The surface that this nanobody covers is a largely helical face of an antibiotic biosynthesis monooxygenase family protein from Streptosporangiales. Leucines and methionines form a nonpolar patch there, bordered by arginines and a more polar loop. Every structure and outcome described here is computed by a predictive model, and none comes from a binding measurement.

The target sequence is: MIAVTRFTVPAEEAESFTGQARSVLTALETMPGHDGGRLARAMDDQDLWLMITEWEGAGFYRRALSNFEVRMAILPLMTYMINEPGAYEPV

The starting nanobody, numbered sequentially rather than by an antibody scheme, is: QVQLVESGGGLVQAGGSLRLSCAASGSIEDAFLAGWYRQAPGKQRELVAAIDDDGDEFYADSVKGRFTLSRDNAKNTVYLQMNSLKPEDTAVYYCNVFRDRVYWGQGTQVTVSS

Predicted structure:
């Protein structure tokens, strides 16, 4: 299972955002079923960011999102999140 | 898809109170986070208050003790009780819910006159 979240981040907030996003990845990394994670910036749009995580299954991802430390790490990022599908099943 | 509609904003004098409501078009019972953010003119949207599905509440320091967040899952509604309002609380208030993705409402204006 693949989780994808994209963010719009003003350039002046990029340093703070990067620290917050890495905190989310660190919290998720400790969760059962975690299988990889990356933070990336769009090469042709400096305000566009991507977080991608991989999971053994959708149930593992949902349980990871229920963790208190994960939730606390996500709160400051929510203002940047783009409203789009975030959960993908490999084919 | 979940649609969120905020209501309860308006003009109020400093020291007054308002109660904001955020009605969801579908169940929000399985949302991991639901909350309120605000954006003043020329500023970035900032967290005001959030509640998780365990009922744990989170408040910005600037509103602690003045604002109370609650959720009614039977009505698919999130509330923000705002007391002791100050001119600096003037903003467009947005509700959101987070499941596997974020959903935002359209916003409701709150204006606090001195």
């Amino acid at each position: 299972m693949i989780a994808v979240t994209r963010f719009t981040v003003p350039a002046e907030e990029a340093e703070s955002f990067t620290g917050q996003a890495r905190s989310v990845l660190t919290a998720l990394e400790t969760m059962p079923g975690h299988d990889g994670g990356r933070l990336a910036r769009a090469m042709d749009d400096q305000d566009l960011w991507l977080m991608i995580t991989e999971w053994e299954g959708a149930g593992f991802y949902r349980r990871a999102l229920s963790n208190f430390e994960v939730r606390m790490a996500i709160l400051p990022l929510m203002t940047y999140m783009i409203n789009e599908p975030g959960a993908y099943e490999p084919v | 898809q979940v649609q969120l509609v905020e209501s309860g904003g308006g003009l109020v004098q400093a020291g007054g109170s308002l109660r904001l409501s955020c009605a969801a078009s579908g169940s929000i019972e399985d949302a991991f986070l639901a909350g309120w953010y605000r954006q003043a003119p020329g500023k970035q949207r900032e967290l005001v208050a959030a509640i998780d599905d365990d009922g744990d509440e989170f408040y910005a320091d600037s509103v602690k003790g003045r604002f109370t967040l609650s959720r009614d899952n039977a009505k698919n509604t999130v509330y923000l009780q705002m007391n002791s309002l100050k001119p600096e609380d003037t903003a467009v208030y947005y509700c959101n819910v987070f499941r596997d993705r974020v959903y935002w409402g359209q916003g409701t204006q709150v204006t606090v006159s001195s």

In the starting model, binder Phe32 and Leu33 (CDR1), Phe58 (CDR2), and Phe98 and Val102 (CDR3) cover the nonpolar patch. Binder Asp52, Asp53 and Asp54 (CDR2) form salt bridges with target Arg71. Each design is made from the best so far, called the reference, which is initially this nanobody.

The first design introduces D52R and D56E in CDR2, and the predicted consequence is greatly weakened binding. Binder Asp52 pairs with target Arg71, whereas binder Asp56 only grazes target Phe68. The variant cannot be placed reliably, but repulsion between arginines is a plausible cause.

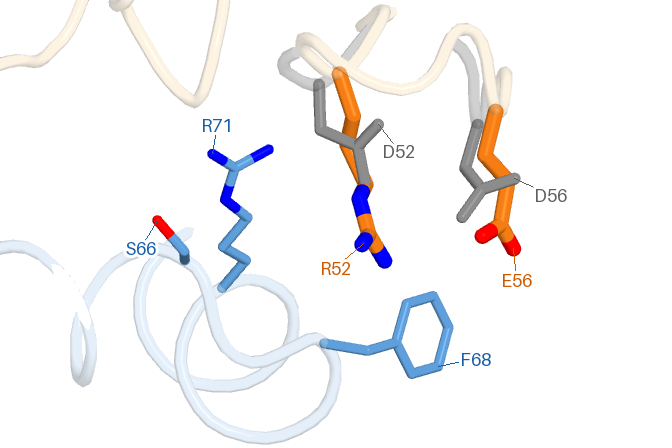
D52R and D56E are shown with old side chains in gray, new ones in orange, and target Ser66, Phe68 and Arg71 in blue. Dashes in these pictures mark polar contacts in a single prediction; the description keeps to bonds found in a majority of the models.

Once F32Y, L33E and F98N are made, the binder is expected to grip far more loosely than the reference. Originally, binder Phe32 meets target Arg62, Leu65 and Ser66; Leu33 meets target Leu75 and Met78; and Phe98 spans target Leu65, Met78 and Met81. No dependable complex emerges, perhaps because polar groups are costly to bury here.

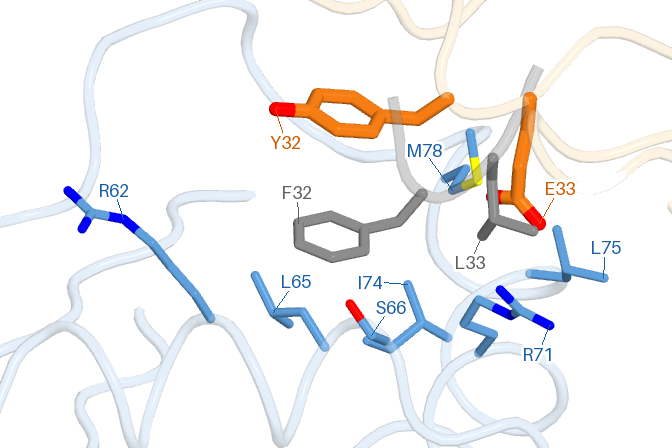
F32Y and L33E appear with target Arg62, Leu65, Leu75 and Met78.

The binder with L33F, F98L and V102T is predicted to underperform the reference by a wide margin. Binder Val102 normally rests against target Met81 and Asn83. Making it polar while enlarging residue 33 and shrinking residue 98 may spoil the fit, although the uncertain structure singles out no mutation.

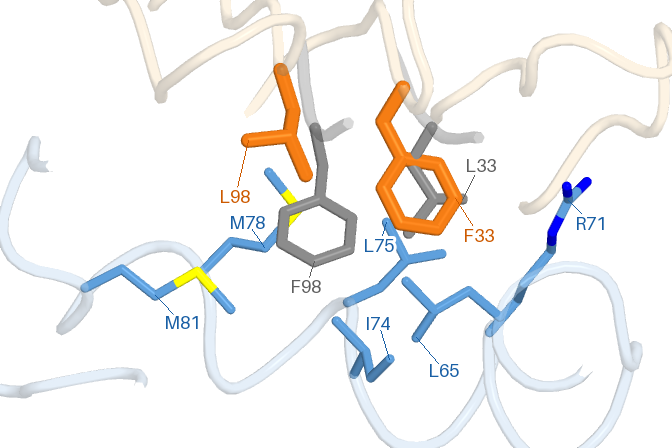
L33F and F98L appear with target Leu65, Leu75, Met78 and Met81.

Built from the same reference, the N96I and V102Q variant is modelled as much the weaker binder. Binder Asn96, in CDR3, scarcely reaches target Met78. The new contacts are unresolved, but glutamine at 102 would bring a polar amide toward target Met81.

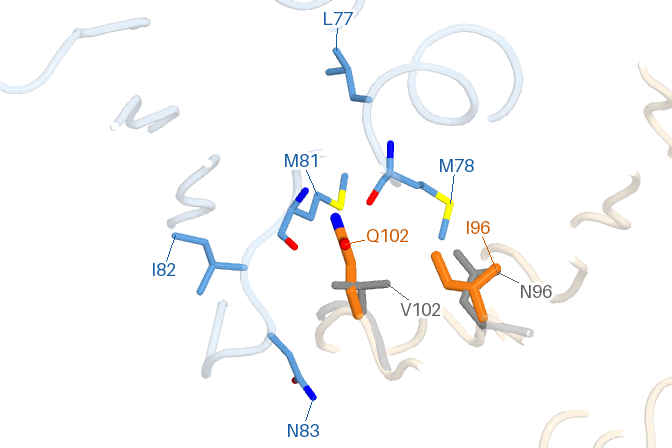
V102Q and N96I, laid onto the reference pose, appear with target Met78, Met81 and Asn83.

Comparing F32L with the reference gives a predicted tie. Leucine keeps the contact with target Leu65 and gives up those with Arg62 and Ser66, suggesting that the ring is dispensable. The mutation is not retained.

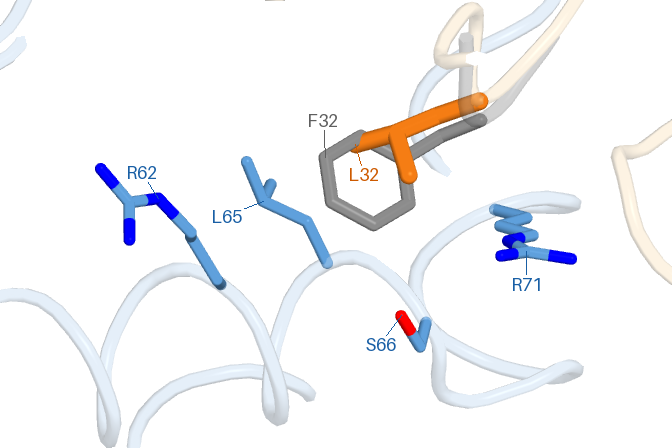
F32L appears with target Arg62, Leu65, Ser66 and Arg71.

The computed consequence of D53Y with F98G is a large loss of binding. The mutations remove a charge partner of target Arg71 and the ring that bridges target Leu65, Met78 and Met81. Glycine may also loosen CDR3, but no trustworthy structure is available to show this.

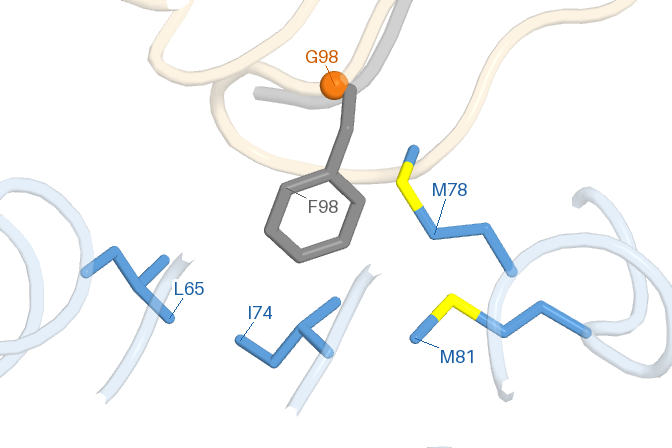
F98G appears with target Leu65, Ile74, Met78 and Met81.

With D30S, F32N and D54T in place, the predicted grip is about as tight as that of the reference, which stays. Binder Ser30 loses a marginal contact with target Arg62, and binder Thr54 forfeits the salt bridge to target Arg71. Binder Trp104 also leaves target Thr79. In possible compensation, binder Asn32 hydrogen bonds to the backbone of target Arg62 while still touching Leu65.

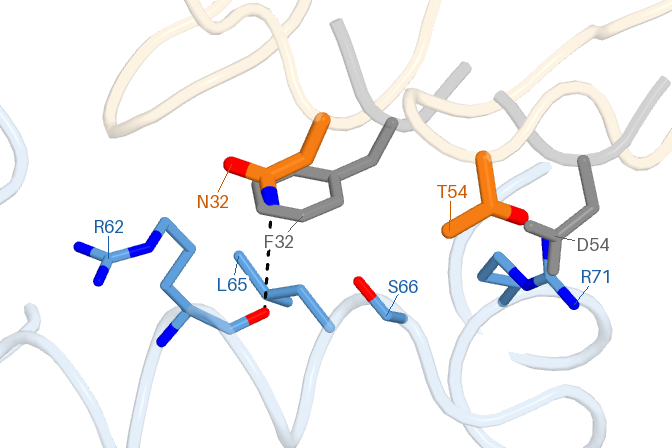
F32N and D54T appear with target Arg62, Leu65 and Arg71.

The design carrying F32L and F98L falls short of the reference in predicted binding. Binder Leu32 contacts target Arg62 and Leu65, but binder Leu98 only brushes target Ile74 and Met78. Binder Arg101 loses its hydrogen bonds to target Asn83 and Glu84, although the backbone of binder Asp30 gains one to target Arg62. Since F32L alone is neutral, losing the ring at 98 is the likely cause.

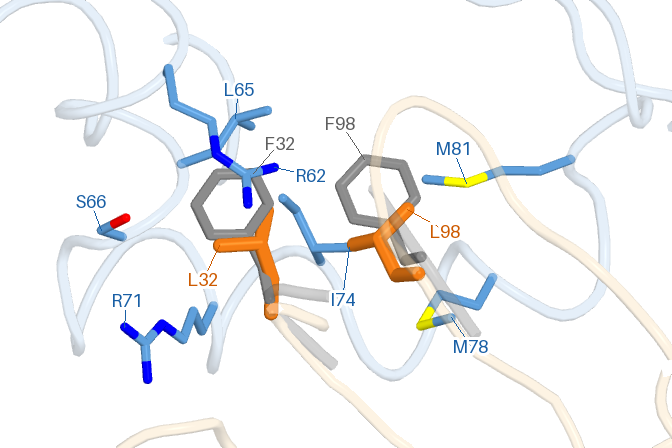
F32L and F98L appear with target Arg62, Leu65, Ile74 and Met78.

The F98A and V102H variant is computed to be a weaker binder than the reference. Binder His102 lies against target Met78 and Met81 and bonds through its backbone to Asn83, but binder Ala98 hardly reaches Met78. Binder Phe32 also leaves target Arg62 and Leu65, and binder Asp54 loses its salt bridge. Histidine apparently cannot make up for these losses.

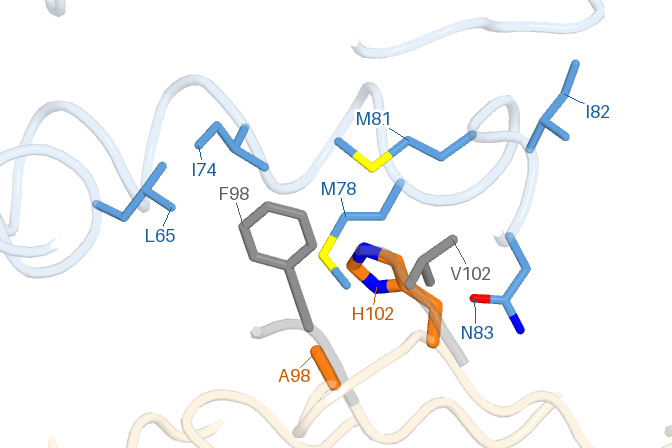
V102H and F98A appear with target Met78, Met81 and Asn83.

When D53Y, F58L and R101Y are set against the reference, the predicted advantage lies heavily with the reference. There, binder Asp53 pairs with target Arg71, Phe58 covers target Met72 and Leu75, and Arg101 runs along target Asn83, Glu84 and Pro85. The variant has no reliable placement, possibly because separate anchors are disturbed together.

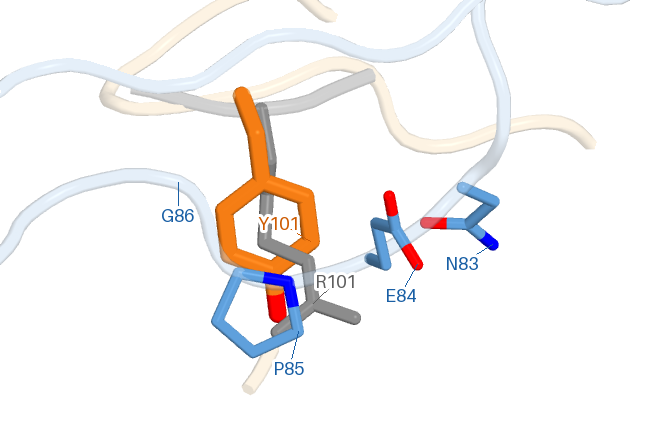
R101Y appears with target Asn83, Glu84 and Pro85.

The modelled consequence of L33F with D100E is stronger binding, and this design becomes the reference. Binder Phe33 keeps target Leu75 and Met78 and adds Arg71 and Met72, whereas binder Glu100 makes no lasting contact in place of the aspartate's faint ones. In the framework, Gln44 reaches target Pro10 and Trp104 bonds to the backbone of target Met81, while binder Tyr37 and Arg101 lose hydrogen bonds to target Leu75 and Asn83, respectively. The broader ring probably helps, though it is not tested alone, and its earlier poor showing may reflect the accompanying F98L and V102T.

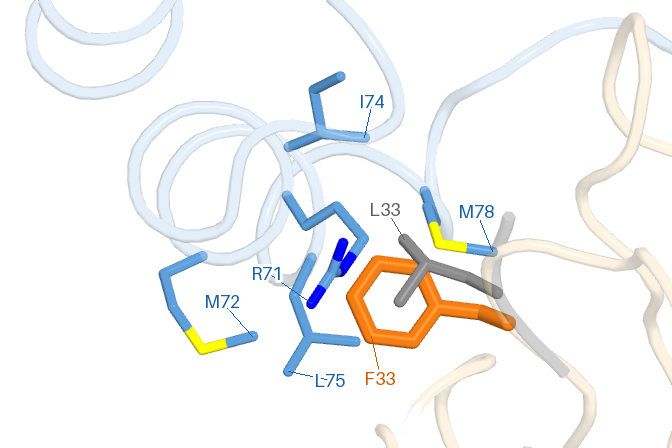
L33F appears with target Arg71, Met72, Leu75 and Met78.

Once F33M and A50W are made, the binder is predicted to hold far more loosely than the new reference. Binder Met33 retains target Arg71 and Leu75 but releases Met72 and Met78. In CDR2, Trp50 covers target Met72 and Leu75, where alanine barely reached Leu75. Framework Tyr37, Gln44 and Arg45 lose contacts with target Thr79 or Pro10, hinting that the added bulk displaces the binder.

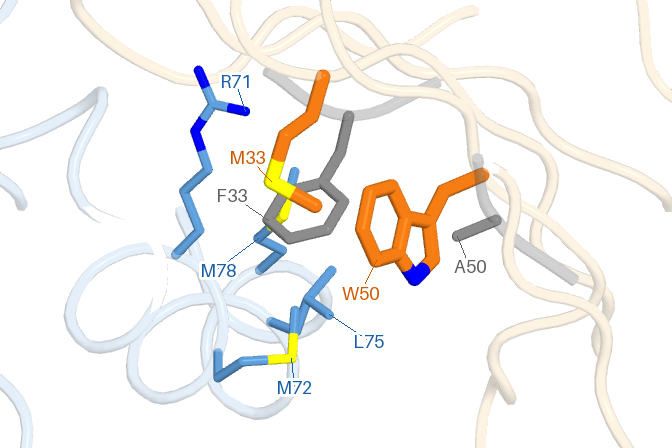
F33M and A50W appear with target Arg71, Met72, Leu75 and Met78.

The binder with F32M and F98M is expected to underperform the reference. Binder Met32 keeps only target Leu65, losing Ser66 and Arg71, and binder Met98 keeps only target Met78, losing Leu65, Ile74 and Met81. Contacts elsewhere are both gained and lost. Flexible methionine seems to cover this surface less well than a flat ring.

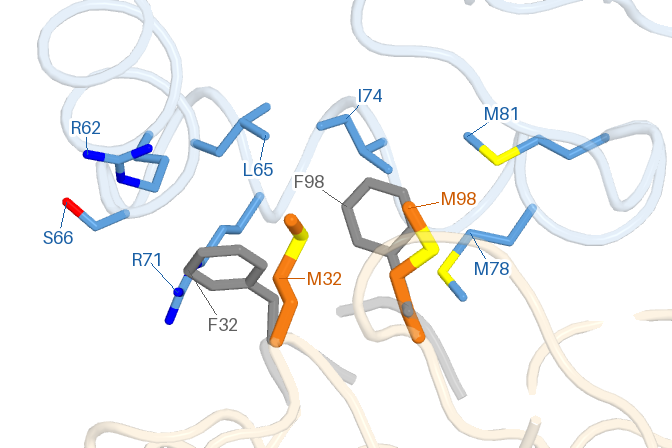
F32M and F98M appear with target Leu65, Ile74, Met78 and Met81.

The V102I variant is predicted to be much the stronger binder, and it replaces the reference. Valine touches only target Met81, while isoleucine also reaches Met78. Hydrogen bonds appear from binder Arg101 and the Trp104 backbone to target Asn83, and from the binder's Glu100 backbone to target Tyr61, though binder Gln44 leaves target Glu13. The gain belongs to this single mutation, whose extra carbon probably fills a gap and settles CDR3.

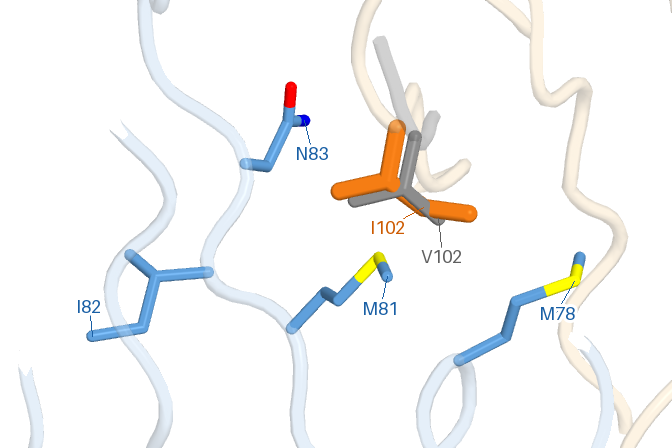
V102I appears with target Met78, Met81, Ile82 and Asn83.

Weighing D30N, F32L and D53I against the reference gives the predicted advantage to the variant, which is carried forward. Binder residue 30, previously disengaged, bonds through its backbone to target Arg62. Binder Leu32 adds that arginine to its contacts with target Leu65, Ser66 and Arg71. Binder Ile53 trades a salt bridge for packing against target Arg71, and binder Glu100 loses its bond to target Tyr61. Arginine's hydrocarbon stem may welcome a nonpolar neighbour, but the mutations' contributions cannot be separated.

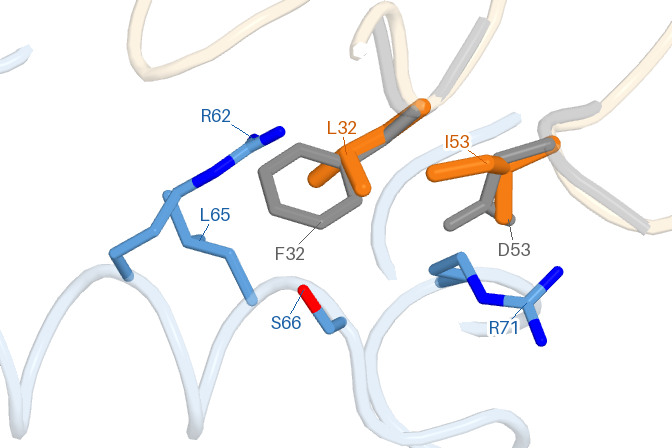
F32L and D53I appear with target Arg62, Leu65, Ser66 and Arg71.

The predicted consequence of D54E, R99G and I102Q is sharply weakened binding. In the reference, binder Asp54 pairs with target Arg71, Arg99 skims target Arg62 and Leu65, and Ile102 sits against target Met78 and Met81. The variant's arrangement is uncertain, but glutamine at 102 again accompanies a large loss, consistent with a nonpolar preference there.

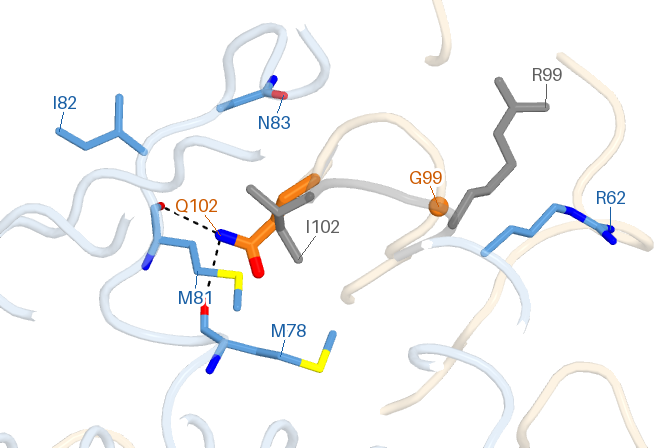
I102Q and R99G appear with target Arg62, Met78 and Met81.

The best design overall carries D30N, F32L, L33F, D53I, D100E and V102I. It is predicted to bind far better than the starting nanobody, through a confidently modelled interface.

Its sequence is: QVQLVESGGGLVQAGGSLRLSCAASGSIENALFAGWYRQAPGKQRELVAAIDIDGDEFYADSVKGRFTLSRDNAKNTVYLQMNSLKPEDTAVYYCNVFRERIYWGQGTQVTVSS

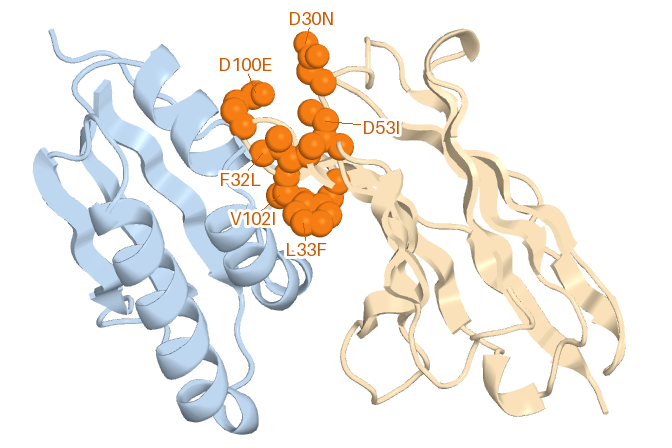
The final complex shows the target in pale blue and the binder in pale orange, with side chains that differ from the start as orange spheres.

The predictions favor a binder that covers target Leu65, Met72, Leu75, Met78 and Met81 with closely fitting nonpolar side chains: phenylalanine at binder positions 33 and 98, and isoleucine at 102. Around this core, the favored design keeps binder Phe58 against target Met72 and Leu75, Asp52 and Asp54 beside target Arg71, and Arg101 and Trp104 bonded to the target loop around Asn83. Binder position 32 is more permissive, accepting leucine or, with other mutations, asparagine, and not every CDR2 aspartate seems essential. The changes to avoid, although seen only in combinations, are a positive charge at binder position 52, a bulky residue at 50, polar side chains at 33 or 102, and loss of the ring at 98.